The binder covers a surface of short helical stretches and loops, where nonpolar side chains lie among polar and acidic ones. This surface belongs to a PEP-utilising enzyme mobile domain-containing protein from the Asgard group.

Target sequence, possibly one domain of the protein: MFITIGIQMKKLGKGLSCASDKEVIGELVFIKTVQDVIALFDNAKGRICAVEDAGTTTLGPILQDLSGVICTTGGSGSHLAIVSREYDLPCIMALDMKPKKLKSLDGKNVKIVTKDDNLGILYLVDD

Starting binder, a 64-residue minibinder with two helices: PTEAERAADRRARGAQMTRLHRQDIRFYLRELAKMKKGSKDWKAIVRMIRRYRRRIREVLLELQ

Predicted complex (target, then binder):
Amino acid sequence: MFITIGIQMKKLGKGLSCASDKEVIGELVFIKTVQDVIALFDNAKGRICAVEDAGTTTLGPILQDLSGVICTTGGSGSHLAIVSREYDLPCIMALDMKPKKLKSLDGKNVKIVTKDDNLGILYLVDD
Amino acid sequence: PTEAERAADRRARGAQMTRLHRQDIRFYLRELAKMKKGSKDWKAIVRMIRRYRRRIREVLLELQ
């Protein structure tokens, strides 16, 4: 309802949450290859990484440094979700978003909101 | 849950984390073998493997 001064948040999608009652904002980084992880290795703090693979192979080395994780596949039992919970890292699994849309968000500021009912919501934060 | 149940859960989660991290180390060792030794990417992967090994040690210490 309320339009805020200079800040707009557009709901982009929803999925399964790995954490409860968390909100984080960060620059989204789309990760597909080992080279993408290498490029971010020393600059992962504060980032929200978006992946299509629910395993830990791609993100594992930087996962503890991130502010959040977004994945378009998997579920609460996936390896990425398990490790994220152990690190108390906000995460959204099975995000209802097409891969091209997710990749287009690379570099944009987003917000993850997680709730007790396993709901995770992703917002675009317009700066 | 009882204290014994909580301790067993911690051990189970630790074992699972260790298995996952070891799988990831094997993956990164294969990636390492594909890269020019001493290159920037090669060095980065060596650092990633060292980080995984440190995390495994940390998990194992918490279970003692």
């Amino acid at each position: 309802m309320f339009i805020t001064i200079g800040i707009q948040m557009k709901k982009l999608g929803k999925g399964l949450s790995c954490a409860s009652d968390k909100e984080v904002i960060g620059e989204l980084v789309f990760i597909k290859t080992v080279q993408d992880v290498i490029a971010l290795f020393d600059n992962a703090k504060g980032r929200i990484c978006a992946v299509e693979d629910a395993g830990t192979t791609t993100l594992g080395p930087i996962l503890q440094d991130l502010s959040g994780v977004i994945c378009t596949t998997g579920g609460s039992g996936s390896h990425l979700a398990i490790v994220s919970r152990e690190y108390d890292l906000p995460c959204i699994m099975a995000l209802d978003m097409k891969p091209k849309k997710l990749k287009s968000l690379d570099g944009k500021n987003v917000k993850i909101v997680t709730k007790d009912d396993n709901l995770g919501i992703l917002y675009l934060v317009d700066d | 849950p009882t204290e014994a149940e909580r301790a067993a859960d911690r051990r189970a989660r630790g074992a699972q984390m260790t298995r996952l991290h070891r799988q990831d180390i094997r993956f990164y060792l294969r990636e390492l073998a594909k890269m020019k030794k001493g290159s920037k990417d090669w060095k980065a992967i060596v650092r990633m493997i060292r980080r995984y090994r440190r995390r495994i040690r940390e998990v194992l210490l918490e279970l003692q």

All structures and binding effects here are computed, and none of these binders has been made or assayed. Mutations are always in the binder, and each mutant is built on and compared with the baseline, the best design so far.

Problem. What happens when leucine 20 changes to tyrosine and tyrosine 28 to leucine, both in helix 1?

Solution. Predicted binding is reduced, and the binder shifts. Position 20 keeps target Ile82 but trades His79 for Val83 and Glu86. Leu28 only grazes target Thr57, whereas Tyr28 hydrogen-bonds to the target's Thr58 backbone and rests on Pro61. Either mutation could be responsible.

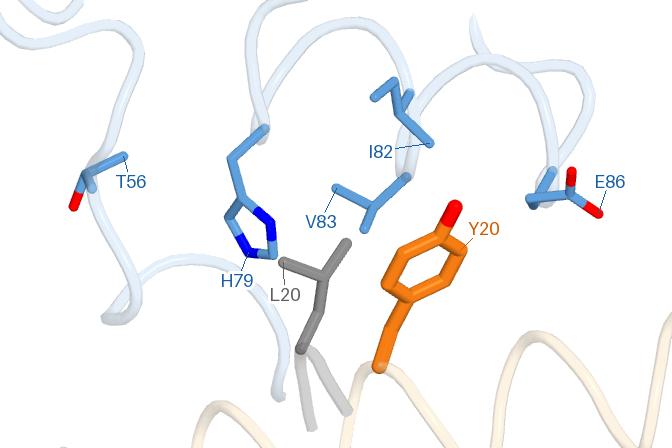
Leucine 20 to tyrosine, with the old side chain gray, the new one orange, and target residues including His79, Ile82, Val83 and Glu86 blue. These views use one predicted model apiece and draw its polar contacts as dashes; some don't hold up in repeat predictions, and the text doesn't count them.

Problem. How does helix 1 respond to methionine 17 to tryptophan with tyrosine 28 to lysine?

Solution. This mutant is a poorer predicted binder and docks differently. Met17 lies against target Val83, Glu86 and Tyr87, but Trp17 occupies another patch, around Val34, Phe41 and Pro61. Lys28 makes no lasting contact.

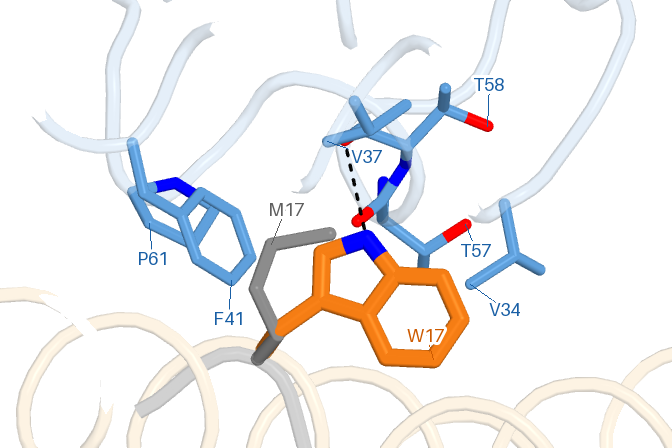
Methionine 17 to tryptophan near target Val34, Phe41 and Pro61, with the old binder overlaid on the new pose.

Problem. What follows from glutamine 16 to phenylalanine with tyrosine 28 to serine, again in helix 1?

Solution. Predicted binding is greatly reduced. In the baseline, Gln16 touches target Ile82 and Tyr28 meets Thr58 and Pro61. The mutant cannot be placed reliably, so there are no new contacts to explain the drop.

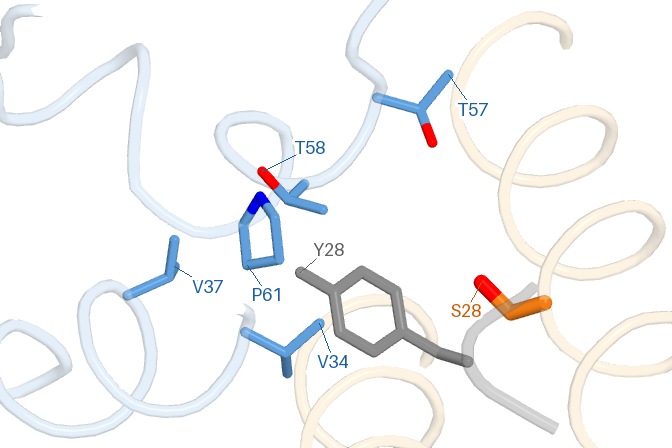
Tyrosine 28 to serine, with target Val34, Thr58 and Pro61.

Problem. In helix 2, what is the effect of aspartate 41 to leucine?

Solution. The predicted effect is negative. Asp41 sits against target Ile38, while leucine finds no stable partner despite being more hydrophobic. Binder Asp24 also loses its hydrogen bond to target Thr57, suggesting a disturbance that reaches the other helix.

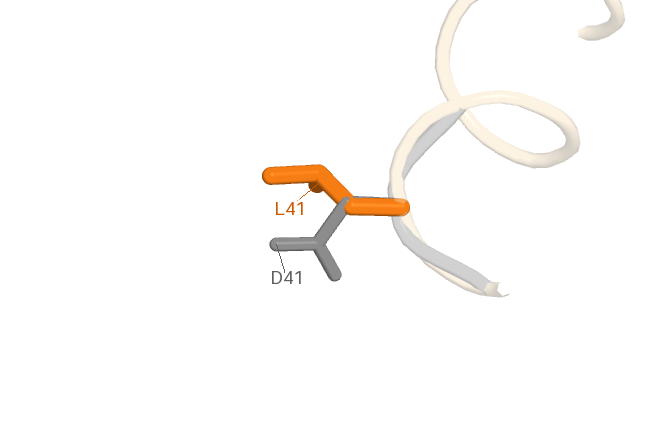
Aspartate 41 to leucine, with the old binder overlaid on the new pose.

Problem. How does methionine 48 to tyrosine, midway along helix 2, fare?

Solution. It is expected to reduce affinity. Met48 nestles among target Val37, Ile38, Phe41 and Pro61, of which tyrosine keeps only Phe41 and Pro61. A flexible chain probably fits this nonpolar patch better than a rigid ring.

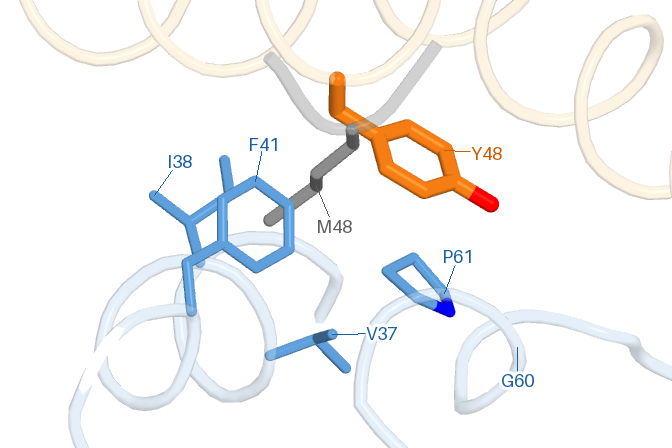
Methionine 48 to tyrosine among target Val37, Ile38, Phe41 and Pro61.

Problem. What if aspartate 41 to isoleucine accompanies methionine 48 to tyrosine?

Solution. Predicted binding is reduced. Ile41 preserves the contact with target Ile38, but Tyr48 reaches only Gly60 and Pro61. Leaving much of methionine's patch behind is a plausible cause.

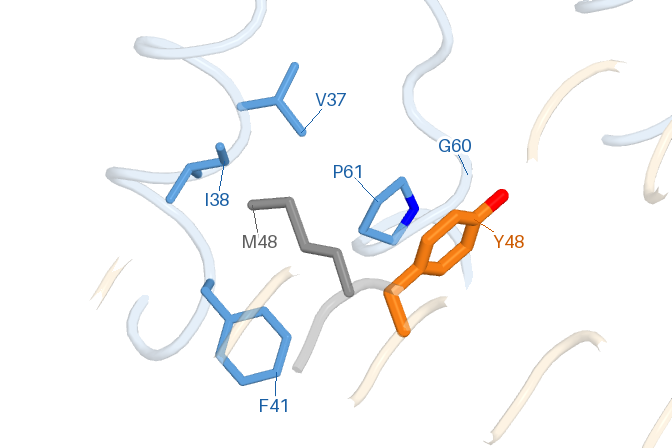
Methionine 48 to tyrosine in the double mutant, with target Ile38, Phe41, Gly60 and Pro61.

Problem. What does alanine 44 to leucine do in helix 2?

Solution. It gives a poorer predicted binder. Leu44 keeps alanine's contact with target Ile38 and adds Phe41, so the contacts do not explain the loss.

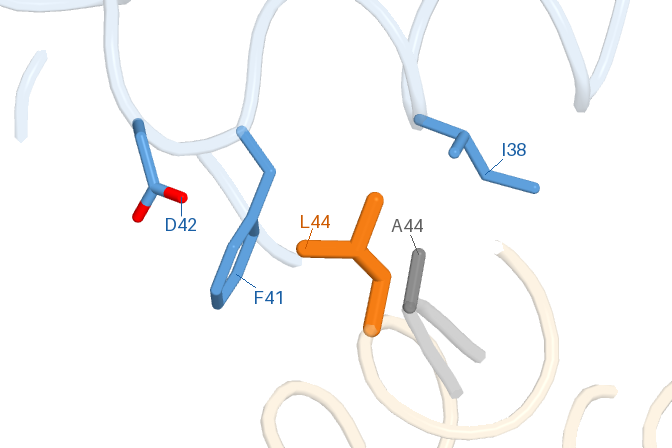
Alanine 44 to leucine beside target Ile38, Phe41 and Asp42.

Problem. At the end of helix 2, what comes of glutamate 62 to lysine with leucine 63 to tyrosine?

Solution. Predicted binding is greatly improved, and both mutations enter the baseline. Neither original residue has a steady partner on the target. Now Tyr63 hydrogen-bonds to target Glu86, and Lys62 brushes the same residue. A hydroxyl donor and a switch from negative to positive charge should both suit that carboxylate, though their contributions cannot be separated. Other contacts adjust too, with binder Arg55 trading its hydrogen bond to target Gln64 for a salt bridge to Asp65.

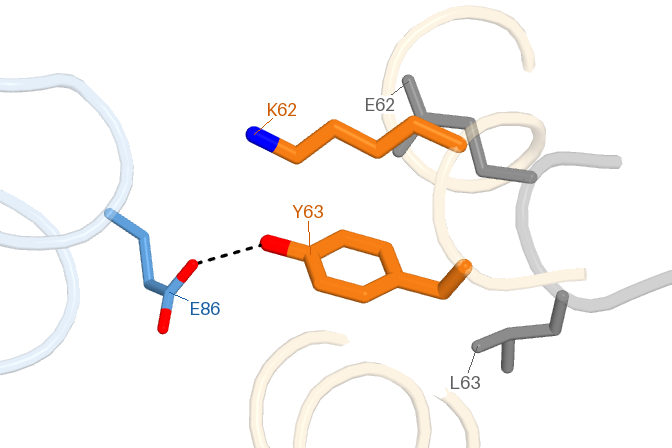
Glutamate 62 to lysine and leucine 63 to tyrosine, with target Glu86.

Problem. On this new baseline, how does methionine 48 to tyrosine behave?

Solution. The predicted effect is again negative. Tyr48 stays on target Phe41 and hydrogen-bonds to its backbone and to Asp42, but leaves Ile38 and Pro61. The polar gains apparently do not repay the lost nonpolar packing.

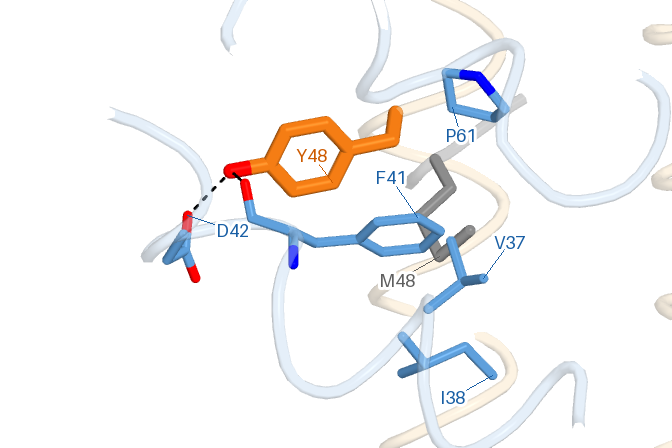
Methionine 48 to tyrosine, with target Ile38, Phe41, Asp42 and Pro61.

Problem. What results from arginine 55 to leucine in helix 2?

Solution. Affinity is expected to fall. Arg55 lies along target Gln64 and pairs with Asp65, whereas leucine only skims Gly60, Gln64 and Tyr87. A short nonpolar side chain may offer too little to this partly polar site.

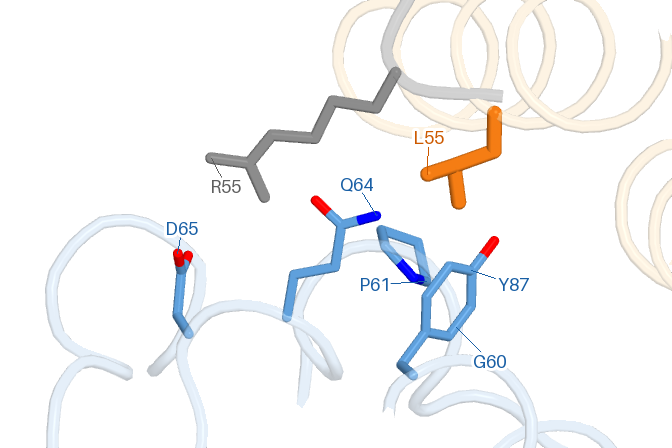
Arginine 55 to leucine near target Gly60, Gln64, Asp65 and Tyr87.

Problem. How does methionine 17 to tryptophan fare by itself?

Solution. Predicted binding is reduced. Trp17 keeps target Glu86 and adds Tyr87, but binder His21 and Val59 lose, respectively, a hydrogen bond and a packing contact with that tyrosine. The bulky ring may displace its neighbors.

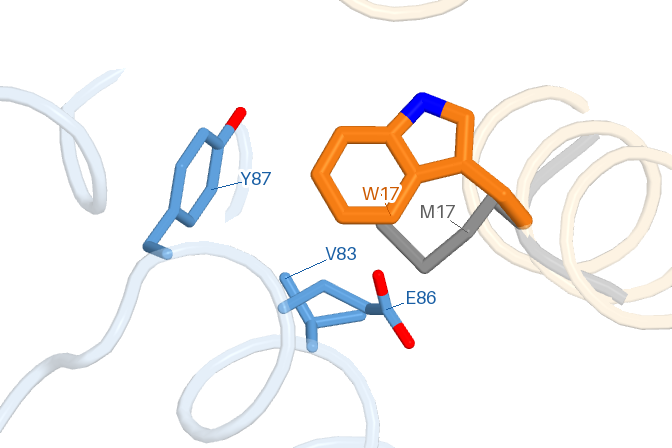
Methionine 17 to tryptophan beside target Val83, Glu86 and Tyr87.

Problem. With a mutation in each helix, what do leucine 20 to isoleucine and aspartate 41 to glutamine do?

Solution. The pair makes a poorer predicted binder. Ile20 retains leucine's contacts with target His79, Ile82 and Val83. In this baseline Asp41 hydrogen-bonds to target Gln35 and leans on Ile38, and Gln41 scarcely reaches either. That points toward position 41, without clearing isoleucine.

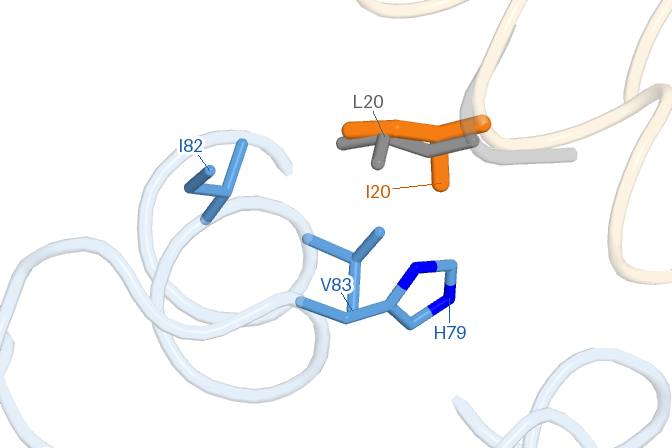
Leucine 20 to isoleucine, with target His79, Ile82 and Val83.

Problem. What is the effect of aspartate 24 to threonine in helix 1?

Solution. Predicted binding is essentially unchanged, and the baseline keeps Asp24. Threonine gives up a hydrogen bond to target His79 for one to the Thr57 backbone, while settling against Thr57 and Pro61. Gains and losses seem to balance.

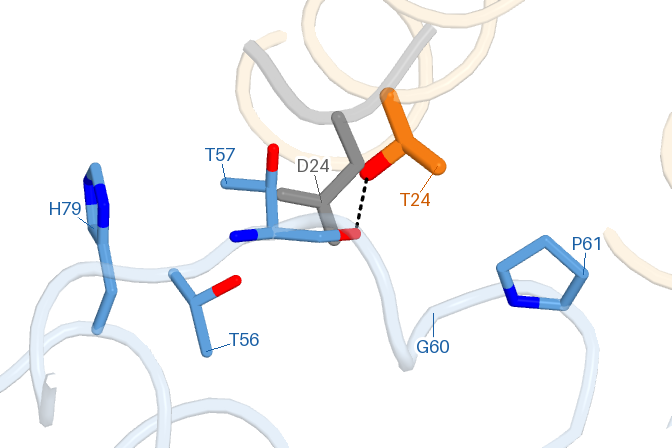
Aspartate 24 to threonine among target Thr57, Pro61 and His79.

Problem. How does tyrosine 28 to threonine combine with arginine 55 to tryptophan?

Solution. The predicted effect is about neutral, and neither mutation is kept. Thr28 loses tyrosine's hold on target Val34 and Thr58 and only grazes Pro61. Trp55 forfeits the salt bridge to target Asp65 but spreads over Leu63, Gln64 and Tyr87, which may compensate.

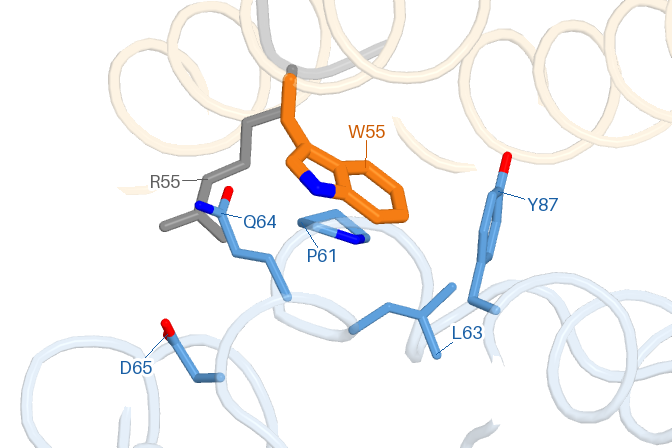
Arginine 55 to tryptophan, with target Leu63, Gln64, Asp65 and Tyr87.

Problem. What follows from tyrosine 52 to leucine in helix 2?

Solution. This mutation is expected to enhance affinity, and it joins the baseline. Both residues rest on target Gly60 and Pro61, so their partners alone do not explain the gain. Nearby, binder Arg51 gains packing with target Pro61, and binder Arg55 swaps its Asp65 salt bridge for a hydrogen bond to Gln64. The smaller leucine may let the helix seat more comfortably.

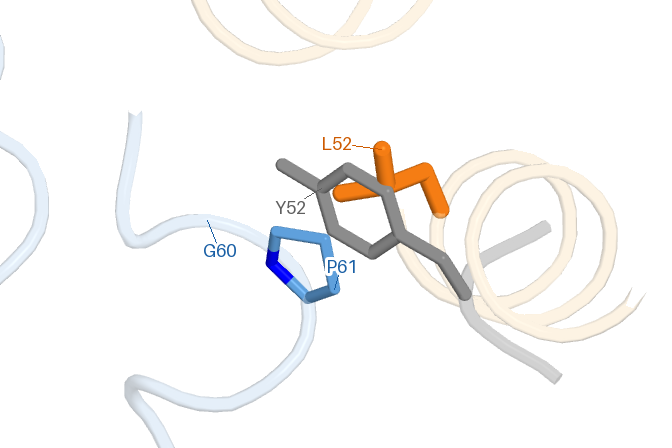
Tyrosine 52 to leucine beside target Gly60 and Pro61.

Problem. At the same position, what about leucine 52 to tryptophan?

Solution. Predicted binding is reduced. Trp52 keeps target Gly60 and Pro61 and even hydrogen-bonds to the Gly60 backbone. However, the changes at binder Arg51 and Arg55 reverse, and binder Met48 loses target Val37, consistent with a large ring hindering the surrounding fit.

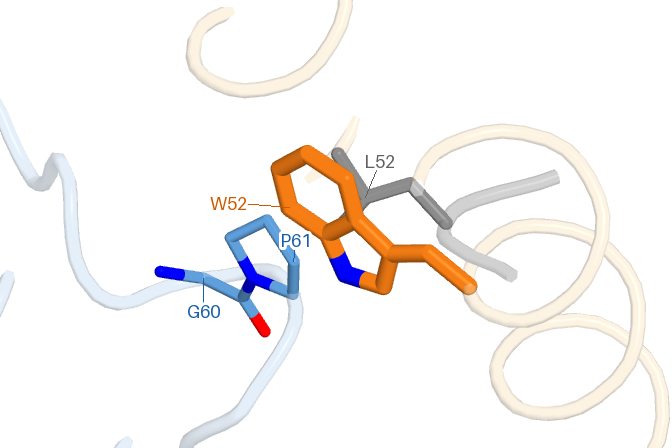
Leucine 52 to tryptophan beside target Gly60 and Pro61.

Problem. How does arginine 55 to glutamine compare with the baseline?

Solution. Expected affinity is about the same, so Arg55 stays. Glutamine replaces the hydrogen bond to target Gln64 with glancing contacts to Gly60, Pro61, Gln64 and Tyr87. Arginine has no salt bridge in this baseline, which may make its charge dispensable.

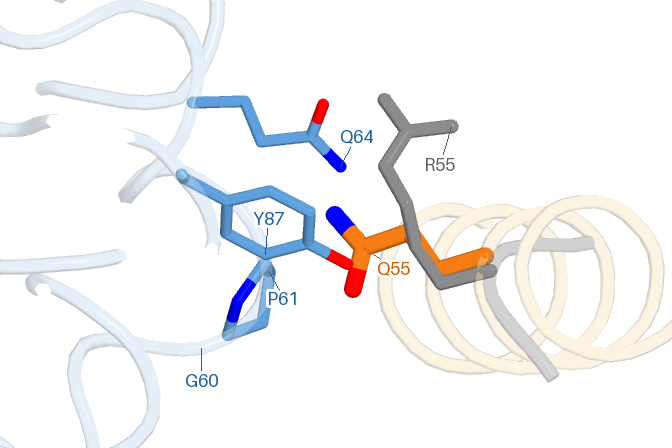
Arginine 55 to glutamine, with target Gly60, Pro61, Gln64 and Tyr87.

Problem. What does aspartate 41 to serine do?

Solution. It leaves predicted binding roughly unchanged and is not carried forward. Contact with target Ile38 gives way to a hydrogen bond with Gln35. Since the leucine, isoleucine and glutamine mutants all fare worse, short polar residues may suit this position, although of those only leucine is tried alone.

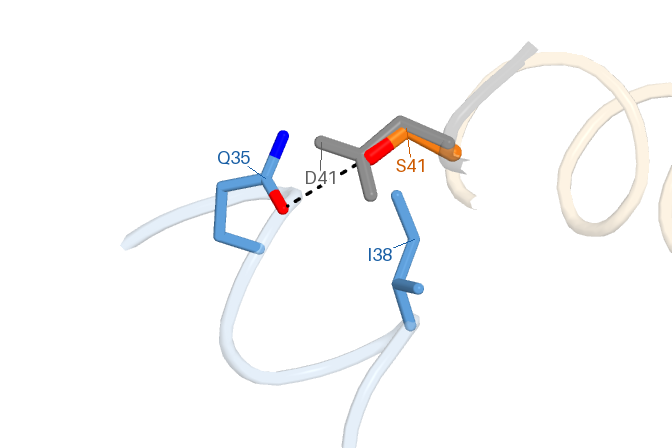
Aspartate 41 to serine near target Gln35 and Ile38.

Problem. What comes of methionine 17 to glutamine?

Solution. The predicted effect is close to neutral, and Met17 remains. Gln17 keeps target Glu86 but not Val83, and binder His21 and Arg55 lose their hydrogen bonds to the target. Given the tryptophan result, a slender shape may matter more here than hydrophobicity.

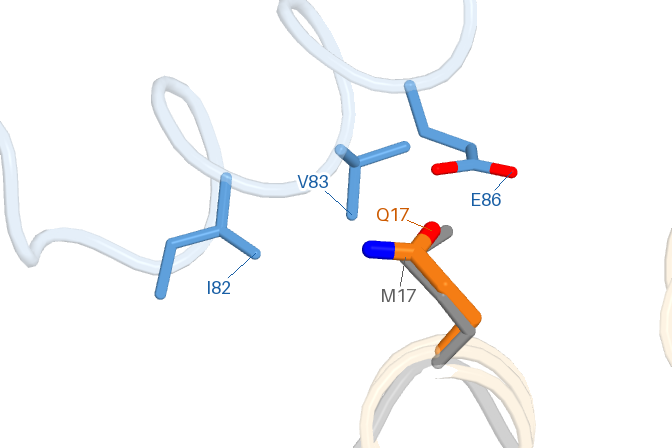
Methionine 17 to glutamine, with target Ile82, Val83 and Glu86.

The best design of the series carries tyrosine 52 to leucine, glutamate 62 to lysine and leucine 63 to tyrosine. It is a far better predicted binder than the start, and its interface is modelled with confidence.

Final sequence: PTEAERAADRRARGAQMTRLHRQDIRFYLRELAKMKKGSKDWKAIVRMIRRLRRRIREVLLKYQ

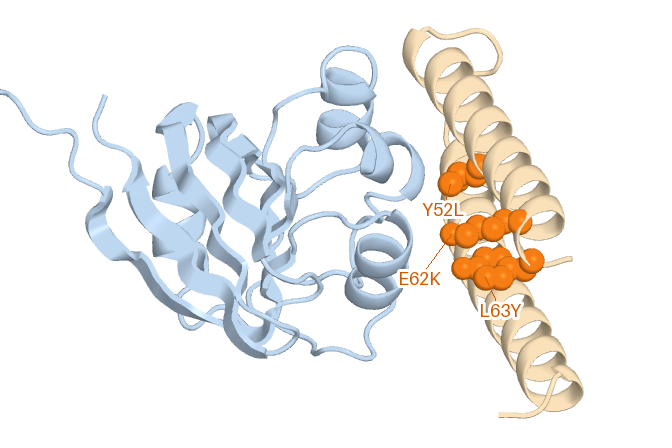
The whole final complex, with the target pale blue, the binder pale orange and the side chains that differ from the start as orange spheres.

The predictions favor a binder that covers the target's nonpolar patch and offers partners to its acidic residues. Flexible Met48 spans target Val37, Ile38, Phe41 and Pro61, and leucine is preferred to aromatic rings at binder position 52, over Gly60 and Pro61. Binder Arg47 and Arg51 pair with target Asp42 and Asp65, though neither is varied. The largest predicted gain comes from Lys62 and Tyr63 together, which in the final design give target Glu86 a salt bridge and a hydrogen bond.

On helix 1, the predictions favor keeping Leu20 against target His79, Ile82 and Val83, and Tyr28 against Val34, Thr58 and Pro61, although neither is changed alone. Binder position 17 accepts methionine or glutamine, position 24 aspartate or threonine, position 41 a short polar residue, and position 55 arginine or glutamine. The choices to avoid are tryptophan at 17 or 52, tyrosine at 48, and leucine at 41, 44 or 55: on this surface, extra bulk or hydrophobicity does not by itself improve predicted binding.